A nanobody against a Bacillota ASCH domain

The target was an ASCH domain-containing protein from Bacillota, possibly a single domain of it, with the sequence: MIYKMKLLENEFNNIKHNGKILEVRLNDEKRKNIKSGDEIIFYKLPYMKEYIGVYVEQVYVFSSFLEVYTKFPKEYFGYSNISMEEIMKKIYTIYTKEQEKVKGVMVIKFRVESKSYQ

The binder was a nanobody, numbered here sequentially along its chain, that began as: QVQLQESGGGLVQAGDSLRLSCAASGRTEIIGAMGWFRQAPGKEREFVAASDWEPDYADSVKGRFTISRNNAKNTVYLQMNSLKPEDTAVYYCVASNPLDSDGSTRPEDYAYWGQGTQVTVSS

Modelled complex:
Amino acid sequence: MIYKMKLLENEFNNIKHNGKILEVRLNDEKRKNIKSGDEIIFYKLPYMKEYIGVYVEQVYVFSSFLEVYTKFPKEYFGYSNISMEEIMKKIYTIYTKEQEKVKGVMVIKFRVESKSYQ
Amino acid sequence: QVQLQESGGGLVQAGDSLRLSCAASGRTEIIGAMGWFRQAPGKEREFVAASDWEPDYADSVKGRFTISRNNAKNTVYLQMNSLKPEDTAVYYCVASNPLDSDGSTRPEDYAYWGQGTQVTVSS
Repeated sequence: MIYKMKLLENEFNNIKHNGKILEVRLNDEKRKNIKSGDEIIFYKLPYMKEYIGVYVEQVYVFSSFLEVYTKFPKEYFGYSNISMEEIMKKIYTIYTKEQEKVKGVMVIKFRVESKSYQ
Repeated sequence: QVQLQESGGGLVQAGDSLRLSCAASGRTEIIGAMGWFRQAPGKEREFVAASDWEPDYADSVKGRFTISRNNAKNTVYLQMNSLKPEDTAVYYCVASNPLDSDGSTRPEDYAYWGQGTQVTVSS
């Protein structure tokens, strides 16, 4: 399967420049079928003119965002100079604790395709 | 953190046209899809159209309604032609967080809702 997903500009740039190999989303109905071997095309917000194709290596499911950012080195998300407190603040401006509780959290581990501009 | 403001509703005759507009303000950099739902009296909210990857329409409005979007102004438009009495409803502008939705037809996939604008089509 090939999925299209949007990334905020800084997260997109983290793939290009900062070694980001993990993407975090709610484990909602649209994404529950993503699995190893699938492809994702990430489009850079806001104009979606730039994109990066990736292969899904593995999908993990967690009950909370705190578990995710505790489990993996923050460098895998492309972060270097941000504290756990700052990460949690940022996440909960996007998602509510109720969404987290009801849907759970997924982590997509990926690798960049060498010819990924489609 | 996103506010939506609709305009353009009103009372018209069957066969007439209306154009709805919706401007987004606030943290517009986190807007994914924009679109429209409607709710007639005594009915559930119904998907009308969304502009995300491509325009998408409910079957009941295909060929009559056209959605368009100006990303520089964070504004979405709904051109409604050949209006019918069945189109009478409150029309809600909606927007998704880009991390939540990709132009779904489900109302729960839209984080931001306008207050609605009444469209009434008399026969």

The target's site mixed nonpolar and aromatic residues (L8, Y43, L45, I94, Y95) with basic ones (K4, K6, R25, K30, R31) and a few acids. The nanobody engaged it mainly through CDR2 and CDR3. All structures and effects on binding were computed by a predictive model, not measured. Each mutant was compared with its template, the best design up to that point.

The first mutant carried D100K and D102V in CDR3. D100 had only grazed the target, while D102 had formed a salt bridge with target R31. With this pair included, the binder was predicted to underperform the template. It could not be placed reliably, perhaps because added positive charge suited the basic site poorly.

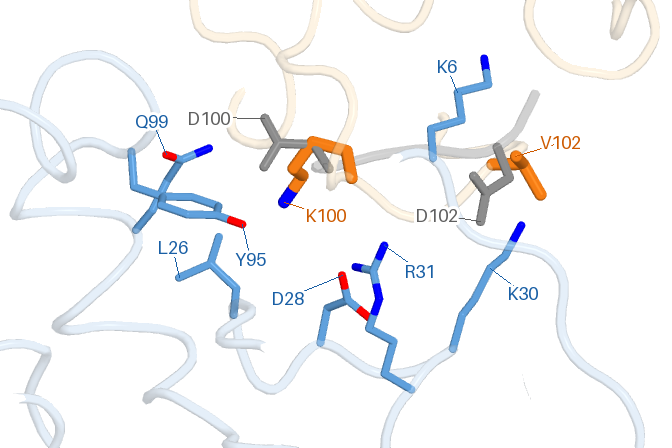
D100K and D102V near target K30, R31 and Y95, with old side chains gray, new ones orange and target residues blue. Each close-up shows one of several predicted models, with close polar atoms joined by dashes; the description keeps to bonds found in a majority of the models.

Next came E29D, W53F and L99Y. In CDR1, E29 had brushed target L8 and L45; in CDR2, W53 had rested on target K4, M5, K6 and Y43; in CDR3, L99 had lain against target R25, I94 and Y95. Taken together, the substitutions appeared to favor predicted binding, and this mutant became the template. D29 remained peripheral and F53 kept the tryptophan's partners. Y99 additionally reached target K6, L7 and L8 and hydrogen-bonded to the L8 backbone, a plausible source of the gain.

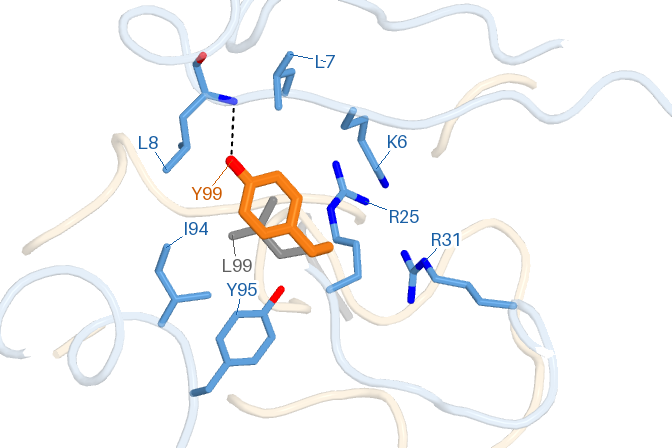
L99Y among target L7, L8, R25, I94 and Y95.

F53W, Y99V and T105D altered both new aromatic contacts and a threonine with no steady partner. What they did, in the model, was reduce binding. No dependable pose emerged. Since W53 had fitted earlier, the short valine was a reasonable suspect.

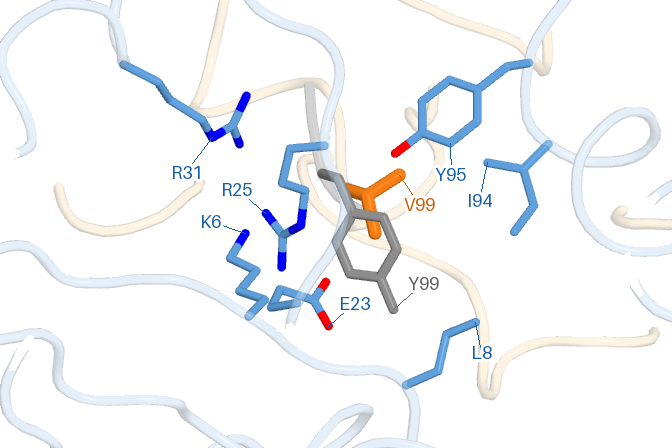
Y99V beside target L8, R25, I94 and Y95.

D29V, D100E and S101T were then combined. D29 and S101 had made only glancing contacts, and D100 a backbone hydrogen bond to target K30. The set seemed binding-neutral in the prediction, so the template stood. E100 kept the bond and the charge, and V29 had no steady partner. A backbone bond from T101 to target K6 and contact between I30 and target L45 brought no evident net benefit.

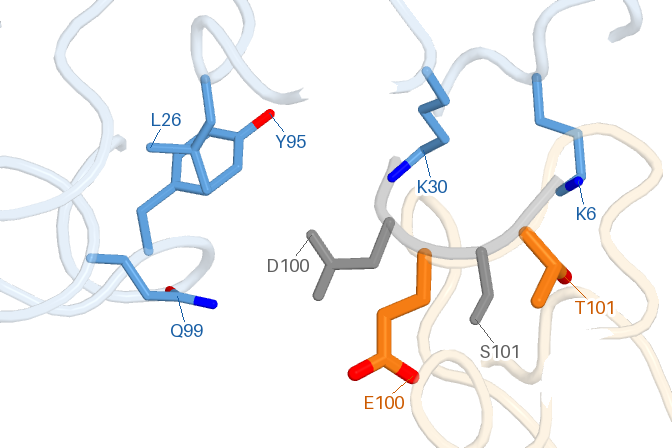
D100E and S101T near target K6, K30 and Y95.

F53I, N97S and P98G replaced the ring lying on target Y43, an asparagine bonded to the backbone of target I94, and a proline resting on target L8 and L45. With these included, the binder was expected to fall behind the template. Its placement was uncertain; lost aromatic surface or a looser CDR3 could have been responsible.

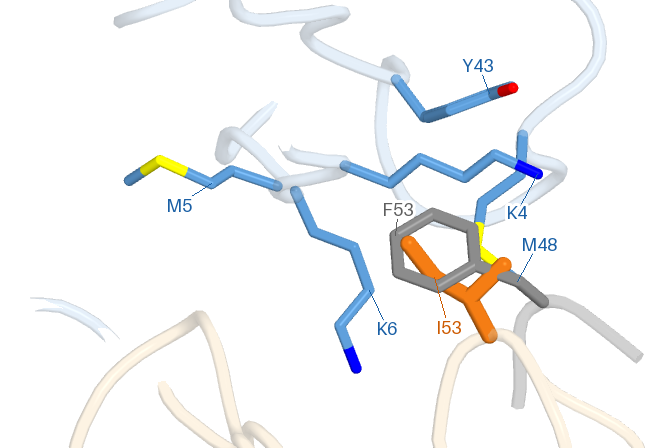
F53I beside target K4, M5, K6 and Y43.

Y99K and D100V changed the tyrosine between target L8 and Y95 and the aspartate bonded to target K30. Taken as a pair, they appeared to favor predicted binding greatly, and both entered the template. K99 formed salt bridges with target E11 and E23, despite sitting near the like-charged R25. V100 settled against target I94 and Y95. Either the charge pairing or the new nonpolar contact could have explained the gain.

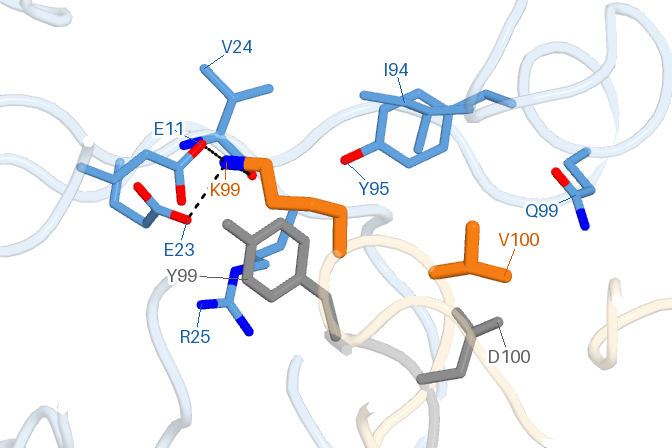
Y99K and D100V among target E11, E23, R25, I94 and Y95.

I30L, K99Y and T105P followed. I30 had touched target L8, K99 had held the salt bridges, and T105 had lacked a steady partner. What the trio did was boost computed binding, and it was carried forward. In a shifted pose, L30 also reached target I94, Y99 regained its bond to target L8, and P105 stayed off the interface. The salt bridges were thus dispensable in this setting, hinting that V100 had contributed to the preceding gain.

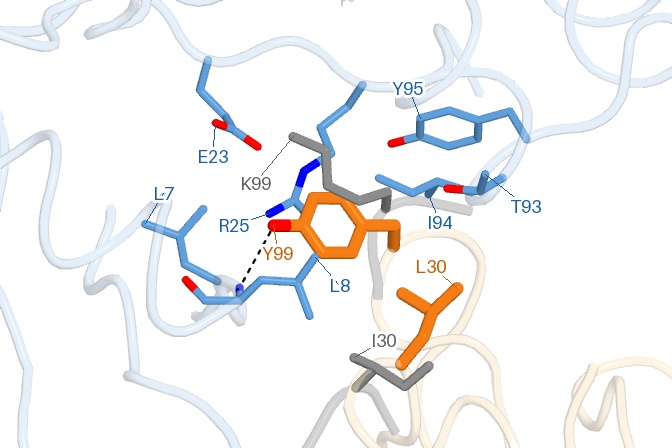
K99Y and I30L near target L8, R25, I94 and Y95.

R27L, N97R and P98Q replaced residues that had, respectively, hydrogen-bonded to target T93, bonded to the backbone of target I94, and leaned on target K6 and L45. The set seemed to hurt predicted binding badly. No reliable pose was found, as in the earlier mutant at 97 and 98, suggesting that the asparagine and proline helped to shape the loop.

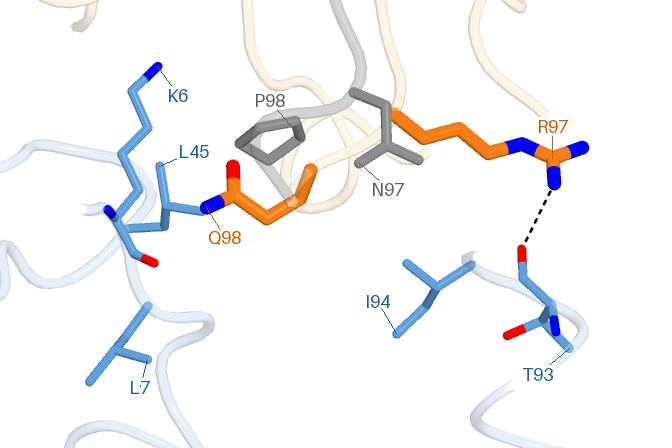
P98Q and N97R near target K6, L45, T93 and I94.

D29V was then made alone, at an aspartate that had skimmed target L8 and L45. With it included, the binder was predicted to outbind the template, which it replaced. V29 only grazed target L8. Elsewhere V100 gained a backbone bond to target K30, while D102 lost its salt bridge to that lysine and L30 left target I94. These contacts did not clearly explain the gain.

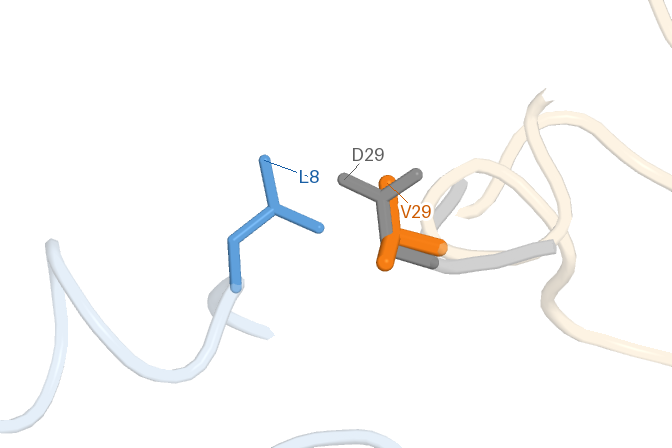
D29V beside target L8.

A33L and D102T changed an alanine at the edge of target K6 and an aspartate salt-bridged to it. Taken together, they appeared to disfavor modelled binding strongly. The pose moved, leaving L33 without a steady partner and T102 against target D28 and K30. Losing the charge pair may have been costly, although the bulkier leucine could also have disturbed the fit.

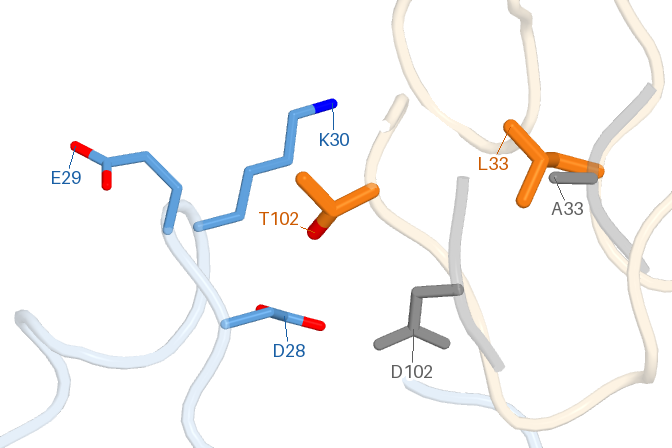
D102T and A33L near target D28, E29 and K30, with the old binder laid onto the new pose.

R27Y, F53L and Y99F came next. R27 had rested on target T93, F53 on target K4, K6, Y43 and M48, and Y99 had bonded to the backbone of target L8. What they did was sharply reduce predicted binding. With no trustworthy pose and several contacts altered at once, the cause could not be assigned.

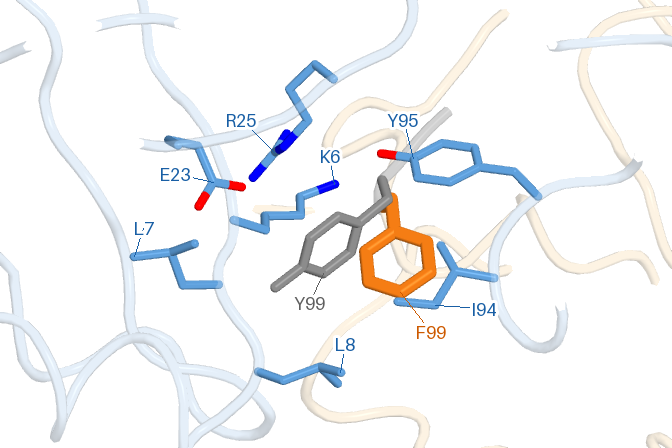
Y99F near target L8, R25 and Y95, with the mutant laid onto the earlier pose.

L30M and Y99F altered two residues that had both touched target L8. The pair seemed to hurt computed binding severely. The pose shifted and M30 scarcely reached that leucine. F99 retained most of the ring's contacts but lacked the bond to the target L8 backbone, which implicated the missing hydroxyl.

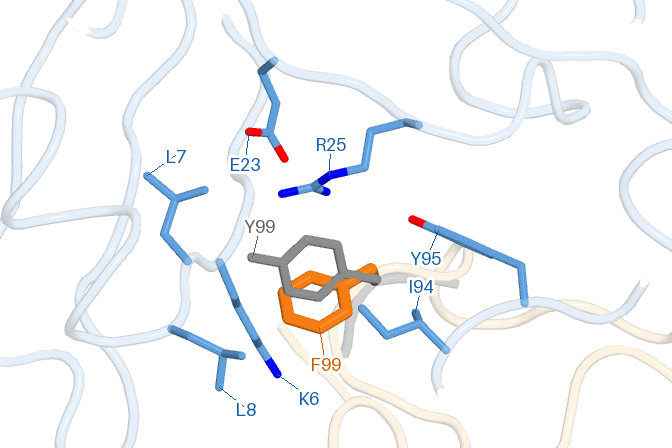
Y99F among target L7, L8, R25 and I94.

L30I, Y99F and D102E changed the same two residues and the aspartate paired with target K6. With these included, the binder was expected to fall far below the template. In an altered pose, I30 still met target L8, but F99 made no hydrogen bond there, and E102 lay against target K30 instead of K6. Either lost polar contact might have mattered.

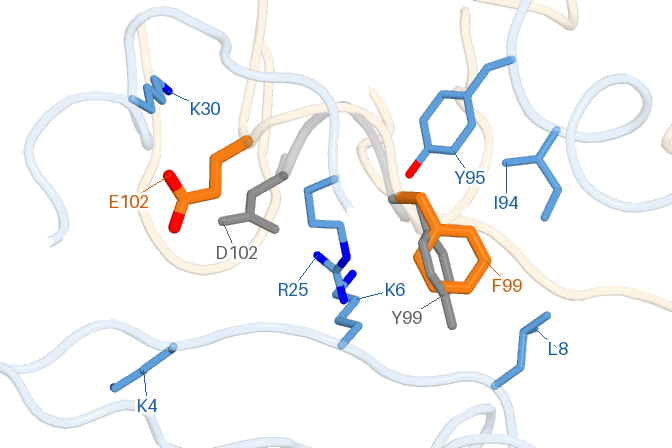
Y99F and D102E near target K6, L8, K30 and Y95.

Another mutant joined Y99F to V100W and R106N. Beside the tyrosine, V100 had contacted target K30 and Y95, while R106 had no steady partner. Taken as a group, they appeared to disfavor predicted binding heavily. W100 kept target Y95 but lost the bond to K30, and F99 lost the bonds to target L8 and R31. Y99F was never isolated, but its repeated presence in large losses again pointed to the hydroxyl.

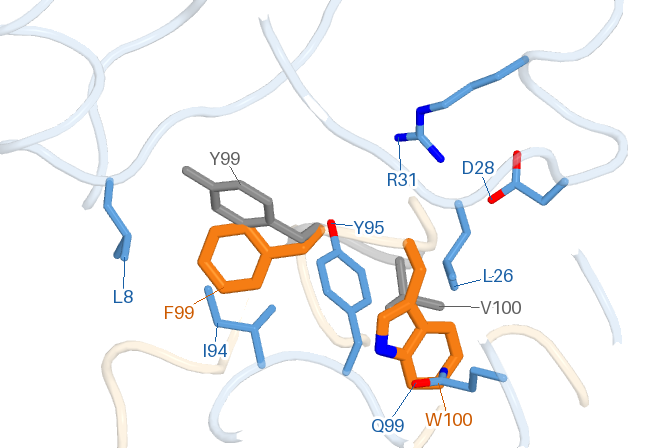
Y99F and V100W near target L8, R31, I94 and Y95.

Y99G alone removed the side chain that had spanned target L7, L8, R25, I94 and Y95. What it did was cut modelled binding drastically. The binder could no longer be placed with confidence, consistent with an anchoring role for the tyrosine, though glycine may also have loosened the loop.

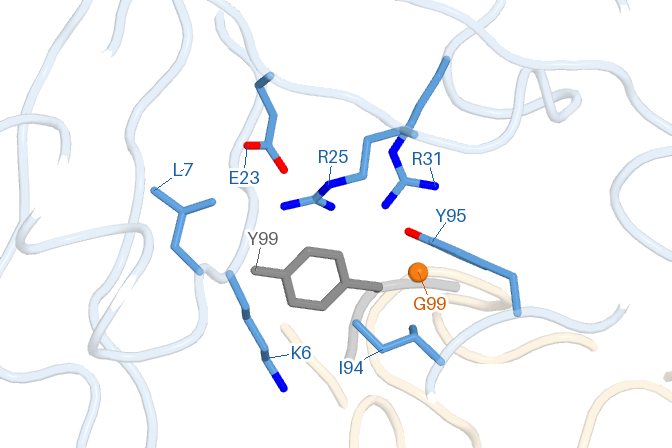
Y99G beside target L7, R25, I94 and Y95.

V29I, Y99H and S101T changed that tyrosine and two residues with only marginal contacts. The set seemed to hurt predicted binding greatly. No clear pose resulted; histidine can form hydrogen bonds but was possibly too short to make the tyrosine's.

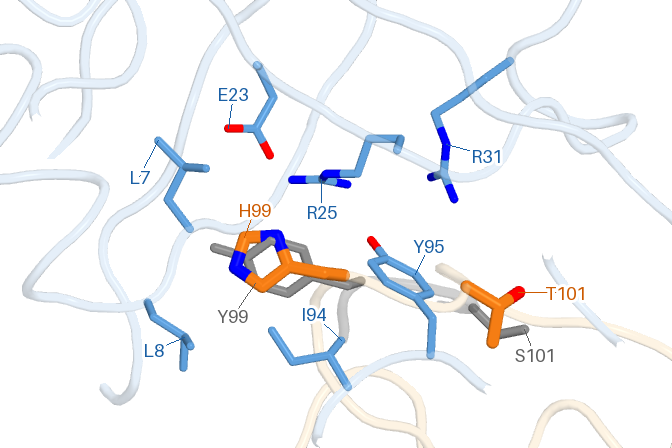
Y99H and S101T near target L8, R25, R31 and Y95.

I31L and Y99W replaced an isoleucine that had brushed target L45 and the tyrosine bonded to target L8. With both included, the binder was predicted to trail the template by a wide margin. Its position was unresolved, and the larger indole, lacking a hydroxyl, may have fitted poorly.

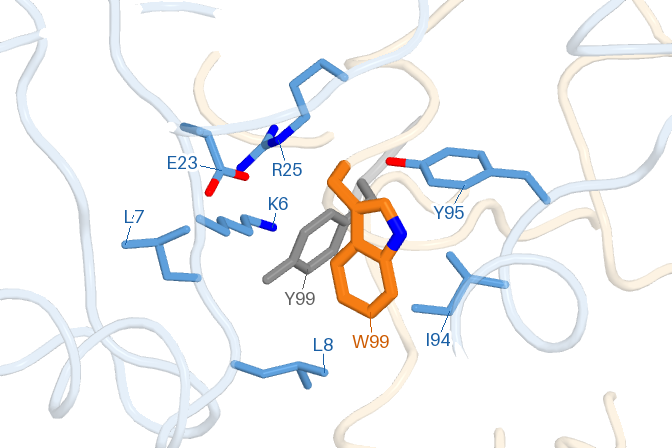
Y99W among target L7, L8, R25, I94 and Y95.

The best design overall was the template produced by D29V alone. It differed from the start by E29V, I30L, W53F, L99Y, D100V and T105P, and was predicted to bind far better, with a confidently modelled interface. Its sequence was: QVQLQESGGGLVQAGDSLRLSCAASGRTVLIGAMGWFRQAPGKEREFVAASDFEPDYADSVKGRFTISRNNAKNTVYLQMNSLKPEDTAVYYCVASNPYVSDGSPRPEDYAYWGQGTQVTVSS

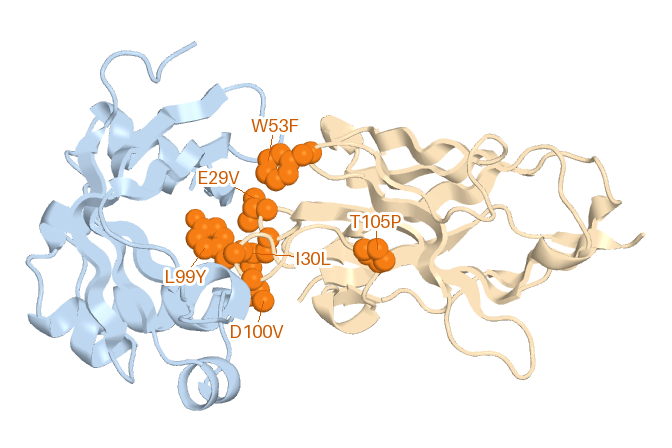
The final complex, with the target pale blue, the binder pale orange and side chains that differ from the start as orange spheres.

Above all, the predictions favored tyrosine at binder position 99, with its ring among target L7, L8, R25, I94 and Y95 and a hydrogen bond to the L8 backbone. Lysine, reaching target E11 and E23, was a workable alternative alongside V100, whereas every mutant that put F, W, H, V or G there fared worse. The favored binder also had a compact nonpolar V100 against target Y95, N97 and P98 leading into the tyrosine, an aromatic F53 on target Y43 and its neighbors, and the acids D52 and D102 paired with target K6. In CDR1 it had L30 on target L8 and valine in preference to aspartate at 29. The predictions argued against aliphatic residues at 53, replacing N97 and P98, and exchanging D102 even for glutamate, although each of these cautions rested on mutants with several substitutions.